# Substitutions in an antibody Fv against trigger factor

The target is the FKBP-type PPIase domain of trigger factor from Rhizorhabdus wittichii.

Target sequence: GDLVVLDFAGSVDGVAFEGGTGTGMSVELGSGRLIPGFEDQLEGIKKGESRSLNVTFPKDYGEKSLAGKAAVFEVTATDVRVPGET

Starting Fv, numbered sequentially along each chain: VH: EVQLVQSGAEVKKPGESLKISCKGSGYDFDYYWIGWVRQMPGKGLEWMGDINIYNDKITYSEKFKVQVTISADKSISTAYLQWSSLKASDTAMYYCARKDQPGGSLEIHAYAYWGQGTLVTVSS VL: DIVMTQTPLSLSVTPGQPASISCRSSQSLVDSNGNTWLHWYLQKPGQSPQLLIYKVSNRASGVPDRFSGSGSGTDFTLKISRVEAEDVGVYYCSQSIDLSVTFGQGTKVEIK

Backbone model:
Amino acid sequence: GDLVVLDFAGSVDGVAFEGGTGTGMSVELGSGRLIPGFEDQLEGIKKGESRSLNVTFPKDYGEKSLAGKAAVFEVTATDVRVPGET
Amino acid sequence: EVQLVQSGAEVKKPGESLKISCKGSGYDFDYYWIGWVRQMPGKGLEWMGDINIYNDKITYSEKFKVQVTISADKSISTAYLQWSSLKASDTAMYYCARKDQPGGSLEIHAYAYWGQGTLVTVSS
Amino acid sequence: DIVMTQTPLSLSVTPGQPASISCRSSQSLVDSNGNTWLHWYLQKPGQSPQLLIYKVSNRASGVPDRFSGSGSGTDFTLKISRVEAEDVGVYYCSQSIDLSVTFGQGTKVEIK
Repeated sequence: GDLVVLDFAGSVDGVAFEGGTGTGMSVELGSGRLIPGFEDQLEGIKKGESRSLNVTFPKDYGEKSLAGKAAVFEVTATDVRVPGET
Repeated sequence: EVQLVQSGAEVKKPGESLKISCKGSGYDFDYYWIGWVRQMPGKGLEWMGDINIYNDKITYSEKFKVQVTISADKSISTAYLQWSSLKASDTAMYYCARKDQPGGSLEIHAYAYWGQGTLVTVSS
Repeated sequence: DIVMTQTPLSLSVTPGQPASISCRSSQSLVDSNGNTWLHWYLQKPGQSPQLLIYKVSNRASGVPDRFSGSGSGTDFTLKISRVEAEDVGVYYCSQSIDLSVTFGQGTKVEIK
């Protein structure tokens, strides 16, 4: 349920891809807004923590060069907030 | 080929229950959301809610939150929209749609595939 | 809820002429990452809706290049450079900035 602000860098077979890098992306954990498996691997992440996430794109993903591919996302949580405190 | 096939048209009386279905095929059903959209006769589109098939989380429109139940059965790639007690004002076309990431965005955002619709008629 | 307001609600166009539809949101559709979550759908007579434009200006697969979208923040425009008979139907703008979704009232486009 936490709101997490992420910097991230994604790669497929060690090669960065367009749209796979960003800063300041806000995500509510458990919302399901991101590709499957992404949010699950952020459970318990703390401000300043970095993780490597392993994600497989769906086979019919809209970007064909990524469809069905396994990717690694290096993420850093730049902020973590507990939502809904009034 | 991605397809969403909805159950057939329904003619019901007020007070009856109803469960309509939306079966997805040609894709990994568990990796996308299914949304439900109402279109009353001669009117525009109204979003009713989405179900995230991956984690079973449901987001309802506030208008429809207490009027319908959205669910899914992953084992048969099917999403459902359900009423416990229909009203004449529920007469409408009901669409399901797959919410996904056109253009390859990391975030799910638009309905790229739609079912054929299920016409529900509720009359005395 | 974010209110989506379309103008005009009805448009009658001579074949081959341009058409323009405006969509205004009650709140900014730009998220903290700079993405703008505004989409356009077309519902042709007797058919299900179809995605036409996503994220303001990107054409969905199979959509002809005579369709273009533009705008920012709260004001958005769909343009058809030369209207053809197959373009008749109701056009809806839609927002998806958060988990909730809303549609505009629709703009009916007819051939004159």

Every structure and binding effect described here is a computer prediction rather than a measurement.

## 1. Heavy Y32L

Heavy Y32, in CDR-H1, rests against target P58 and D60 and hydrogen-bonds to D60. The predicted outcome of Y32L is a loss of binding. The variant cannot be placed reliably on the target, but leucine lacks both the ring and the hydroxyl, which probably explains the loss.

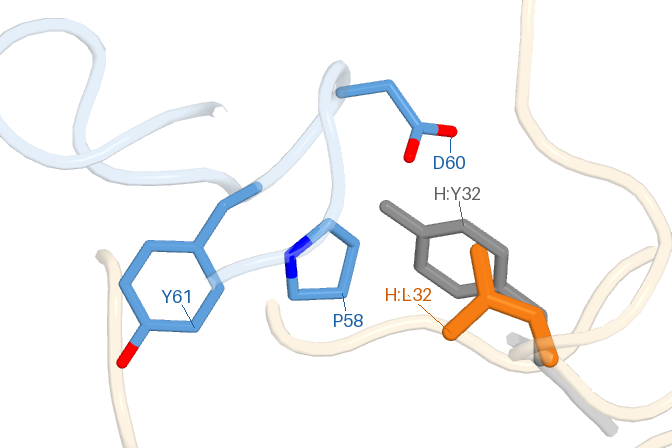
Heavy Y32L near target P58, D60 and Y61, with the old side chain gray, the new one orange and the target residues blue. In every panel, a dashed line is a polar contact in that particular model; the text goes by what most predictions agree on, which may be fewer bonds.

## 2. Heavy L106V

Heavy L106, in CDR-H3, contacts target F8, I35 and F73, and shares a backbone hydrogen bond with I35. Predicted affinity after L106V stands below that of the parent sequence. The new contacts are uncertain, though the shorter valine may fail to reach into this hydrophobic pocket.

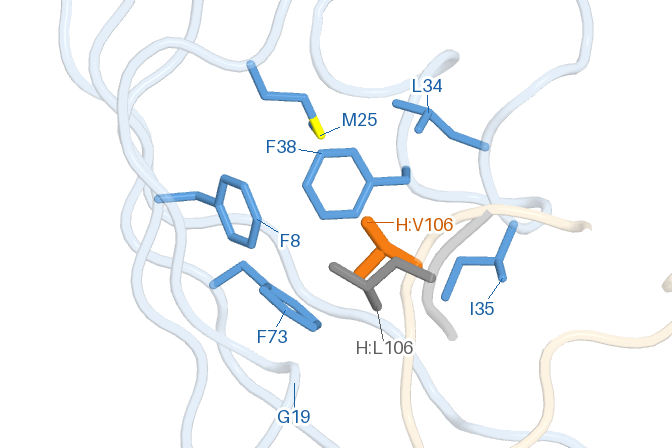
Heavy L106V among target residues including F8, I35 and F73.

## 3. Heavy R98L

Heavy R98, at the base of CDR-H3, forms a salt bridge with target D60. R98L counts as a loser for predicted binding. No dependable complex emerges, and the likely cause is that a neutral leucine cannot pair with the carboxylate.

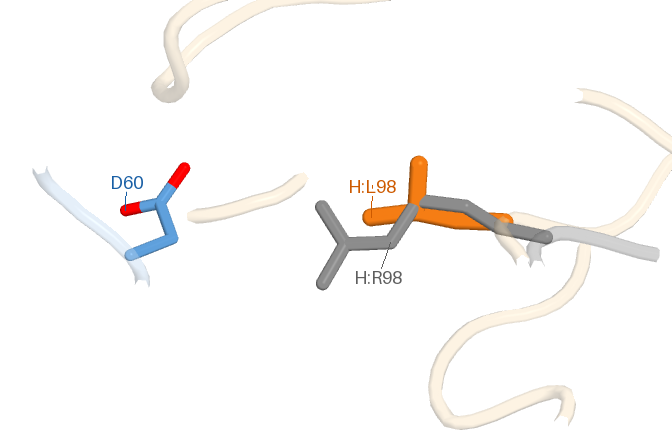
Heavy R98L beside target D60.

## 4. Heavy Y54F and light L99G

Heavy Y54, in CDR-H2, lies against target P36 and D40 and hydrogen-bonds to D40, while light L99, in CDR-L3, only grazes target S31 and R33. Modelled binding by the variant with Y54F and L99G trails that of the parent sequence. Its geometry is unresolved. The missing hydroxyl or a more flexible light-chain loop could be responsible, and the two cannot be separated.

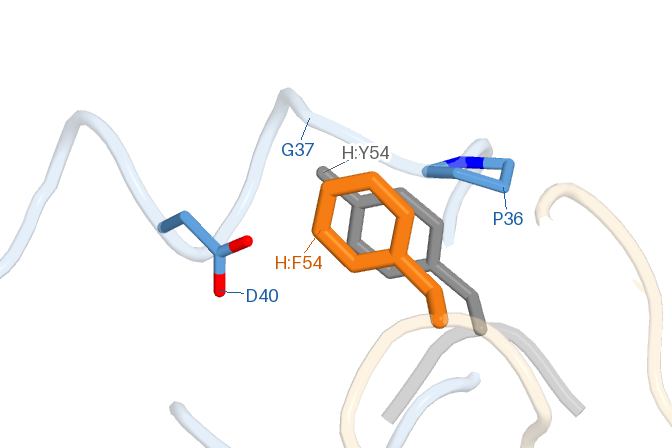
Heavy Y54F near target P36, G37 and D40.

## 5. Heavy G104P

The backbone of heavy G104, in CDR-H3, hydrogen-bonds to target Y61. With G104P, the Fv is predicted to bind less tightly. There is no trustworthy structure to inspect, but proline removes the amide hydrogen and restricts the backbone, either of which could disturb this part of the loop.

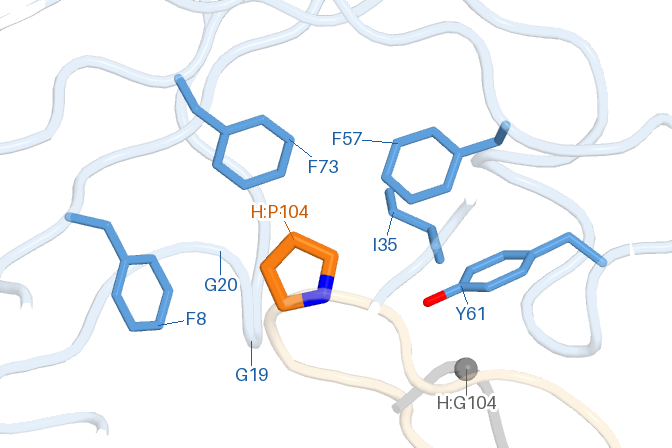
Heavy G104P laid onto the pose of the parent sequence, near target I35, F57 and Y61.

## 6. Heavy Y54R

Heavy Y54R replaces the tyrosine that meets target P36 and D40 with a positive side chain. The computed outcome is a loss of binding. Arginine could in principle pair with D40, but its placement is unclear. A flexible charged group seems a poor replacement for a ring that covers the proline and positions a hydroxyl.

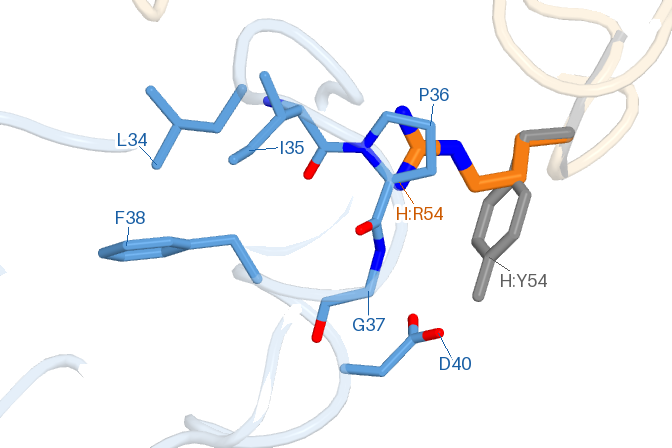
Heavy Y54R superimposed on the pose of the parent sequence, near target P36, G37 and D40.

## 7. Light S96D

Light S96, in CDR-L3, makes no consistent contact with the target. Predicted affinity after S96D stands above that of the parent sequence, and this variant becomes the new parent.

Light D96 forms a salt bridge with target R33 and also hydrogen-bonds to it through its own backbone. Light W37 now touches the same arginine. Heavy K99 comes close to it too, but the new charge pairing apparently outweighs that repulsion.

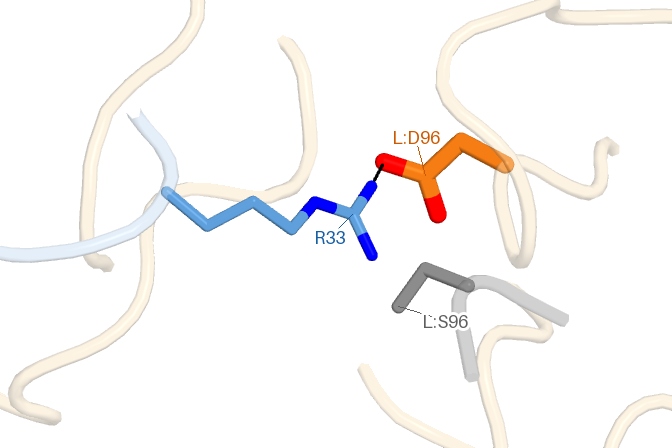
Light S96D beside target R33.

## 8. Heavy Y32G and heavy L106I

In the new parent sequence, heavy Y32 still engages target P58 and D60, and heavy L106 meets target I35 through packing and a backbone hydrogen bond. Y32G with L106I is a loser for predicted binding by a wide margin. The complex is too uncertain to read. Glycine removes a contacting side chain and isoleucine branches next to the backbone, so either or both may contribute.

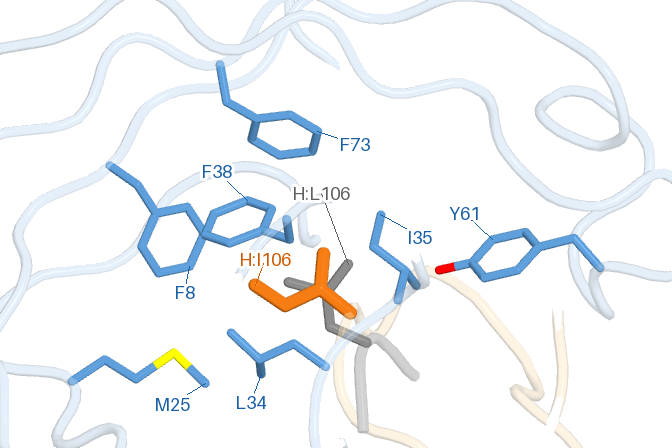
Heavy L106I among target residues including F8, I35 and F73.

## 9. Heavy L106V

Heavy L106V again shortens the leucine against target I35, now in the presence of light D96. Computed binding by this variant trails far behind that of the parent sequence. Again no reliable arrangement is found. Losses in both backgrounds suggest that a short, β-branched side chain suits this site poorly.

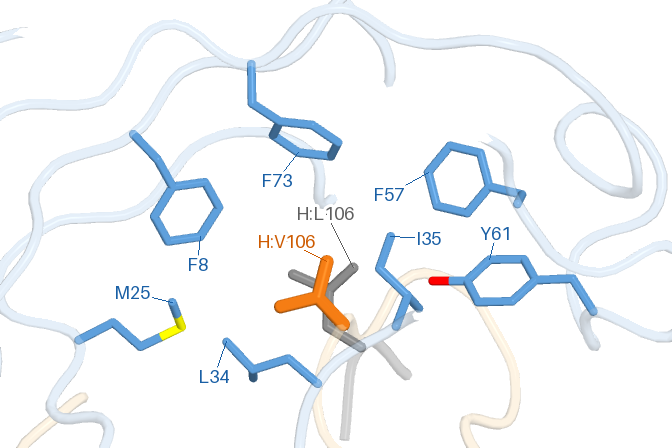
Heavy L106V near target I35, F57, Y61 and F73.

## 10. Heavy W33Y

Heavy W33, in CDR-H1, covers target G32 and hydrogen-bonds to its backbone. With W33Y, the Fv is expected to bind far less tightly. The tyrosine's contacts cannot be assigned, but its smaller ring and differently placed donor probably fit this target loop less well than the broad indole.

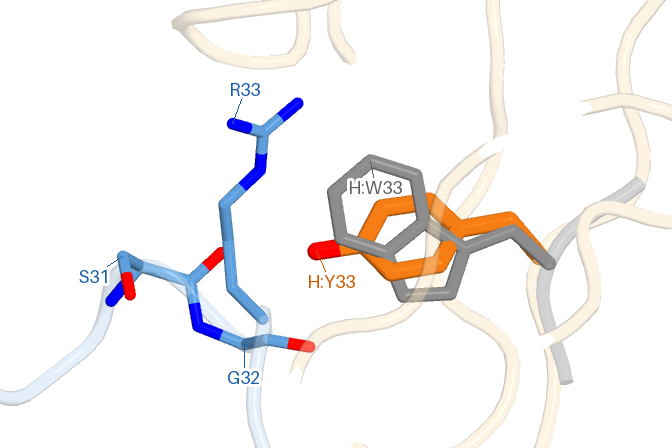
Heavy W33Y overlaid on the pose of the parent sequence, beside target S31, G32 and R33.

## 11. Heavy Q101Y

Heavy Q101, in CDR-H3, only brushes target I35 in the parent sequence. The predicted outcome of Q101Y is a large gain in binding, and the substitution is carried forward with light S96D.

Heavy Y101 packs against target I35 and Y61, and its ring plausibly buries this largely nonpolar surface better than an amide can. Other contacts shift as well: heavy L106 trades its packing on target I35 for F57, and heavy W33 loses its hydrogen bond to target G32.

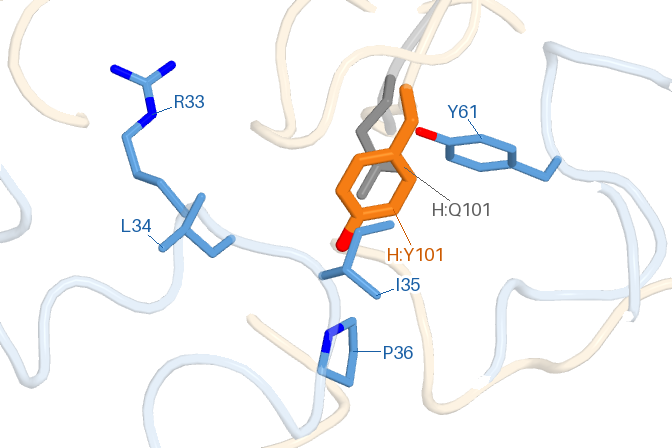
Heavy Q101Y near target I35, P36 and Y61.

## 12. Heavy R98N

Heavy R98N puts a short polar residue in place of the arginine paired with target D60. Modelled affinity stands far below that of the parent sequence. Heavy N98 makes no lasting target contact, and heavy Y31 loses a hydrogen bond to the backbone of target T56. Taken with R98L, this suggests that the position needs the charge and reach of arginine.

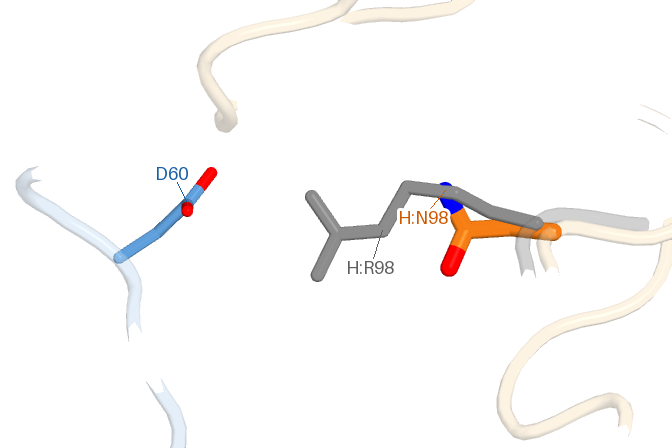
Heavy R98N beside target D60.

## 13. Heavy L106F and heavy I108A

Heavy L106 now contacts target F57 and F73, while heavy I108, also in CDR-H3, lies against target R33 and holds it with backbone hydrogen bonds. L106F with I108A rates as a loser for predicted binding.

Heavy F106 adds a contact with target F8, and both positions keep their backbone bonds. However, neither heavy A108 nor heavy W33 packs against target R33. Uncovering the arginine may cost more than the phenyl ring gains, although neither substitution is tested alone.

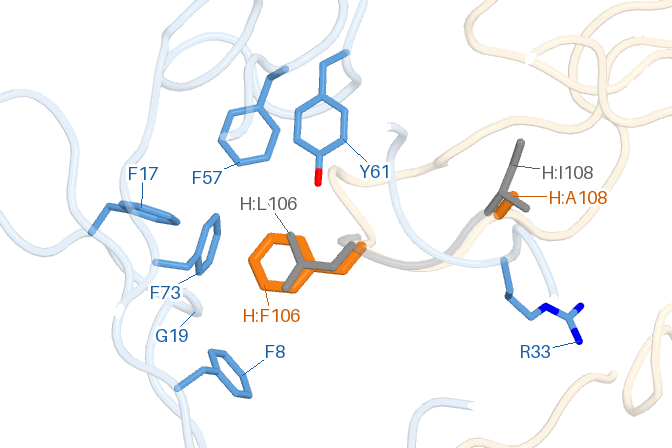
Heavy L106F and I108A with target residues including F8, R33, F57 and F73.

## 14. Heavy D28W

Heavy D28, in CDR-H1, hydrogen-bonds to the backbone of target K59. Predicted binding by the D28W variant falls far short of that of the parent sequence. Tryptophan spreads over target T56, P58 and K59, but the bond to K59 disappears, as does the one from heavy Y31 to target T56. Added bulk here seems unable to replace well-placed polar contacts.

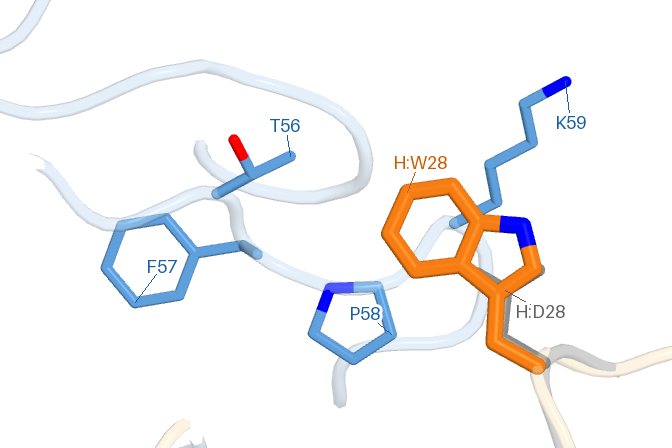
Heavy D28W along target T56, F57, P58 and K59.

## 15. Heavy Y31N and heavy N52S

Heavy Y31, in CDR-H1, touches target P36 and P58 and bonds to the backbone of T56, whereas heavy N52, in CDR-H2, scarcely reaches target G32. With Y31N and N52S, the Fv is predicted to bind about as tightly, and the parent sequence is retained.

Heavy N31 keeps both proline contacts but not the hydrogen bond, and heavy S52 skims target S31 and G32. Heavy W33 and Y54 gain bonds to target G32 and G37 respectively, and heavy D28 switches its bond from target K59 to D60. Heavy Y32 releases target P58, and heavy K57 loses its bond to target G30. These gains and losses may roughly cancel.

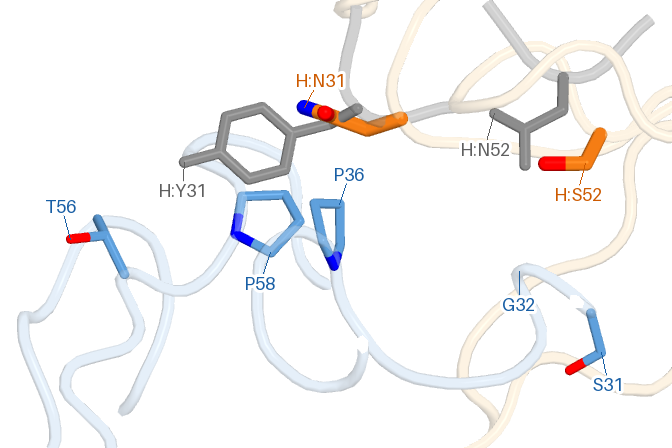
Heavy Y31N and N52S near target S31, G32, P36, T56 and P58.

## 16. Heavy L106Y and light S32R

Heavy L106 sits against target F57 and F73, and light S32, in CDR-L1, makes only marginal contact with target S26. The computed outcome of L106Y with S32R is a gain in binding, and both are kept.

Heavy Y106 retains the contact with target F57 and the backbone bond to I35. It leaves target F73, lies against G19 and hydrogen-bonds to that glycine's backbone. Light R32 extends across target L3 and S26. A hydroxyl that finds a polar partner and a longer light-chain side chain could each help, so the credit cannot be divided.

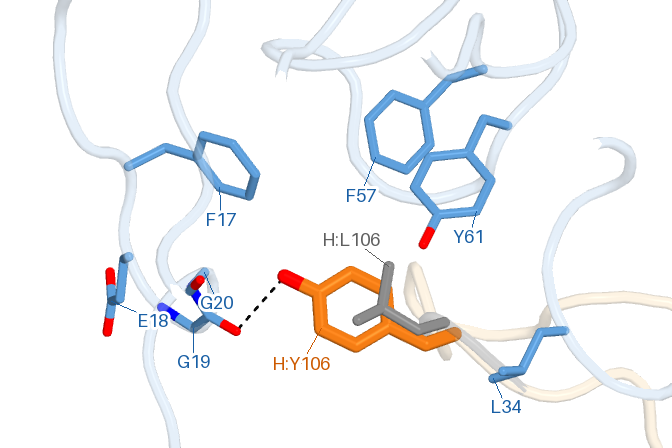
Heavy L106Y among target residues including G19, F57 and Y61.

## The resulting design

The best design carries heavy Q101Y and L106Y with light S32R and S96D. Its interface is modelled with confidence, and its predicted binding is far better than that of the starting Fv.

Final Fv: VH: EVQLVQSGAEVKKPGESLKISCKGSGYDFDYYWIGWVRQMPGKGLEWMGDINIYNDKITYSEKFKVQVTISADKSISTAYLQWSSLKASDTAMYYCARKDYPGGSYEIHAYAYWGQGTLVTVSS VL: DIVMTQTPLSLSVTPGQPASISCRSSQSLVDRNGNTWLHWYLQKPGQSPQLLIYKVSNRASGVPDRFSGSGSGTDFTLKISRVEAEDVGVYYCSQDIDLSVTFGQGTKVEIK

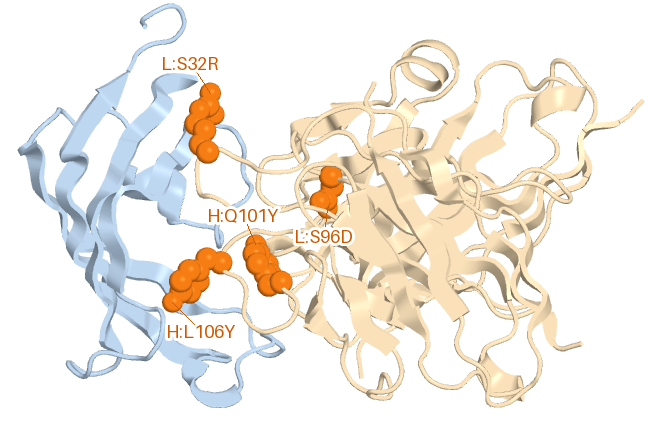
The whole final complex, with the target pale blue, the Fv pale orange and the side chains that differ from the start as orange spheres.

## What the target asks of a binder

The predictions favor a CDR-H3 that presents aromatic side chains to target I35, F57 and Y61. Tyrosine at heavy 101 has the clearest support, while tyrosine at heavy 106 is supported only together with arginine at light 32. The loop also binds through its backbone at heavy 104, 105, 106 and 108, with glycine preferred to proline at 104.

Two charged target residues call for complementary partners. Target R33 is best served by aspartate at light 96, with heavy W33 and probably I108 packed around it. Target D60 favors arginine at heavy 98 and tyrosine at heavy 32. Tyrosine at heavy 54 suits target P36 and D40, and aspartate at heavy 28 suits the backbone of target K59. Heavy 31 and 52 appear more tolerant, at least for the pair of substitutions tried.

On the heavy chain, the predictions argue against valine at 106, neutral residues at 98, a bulky ring at 28, a smaller ring at 33, and removing the aromatic ring at 32 or 54.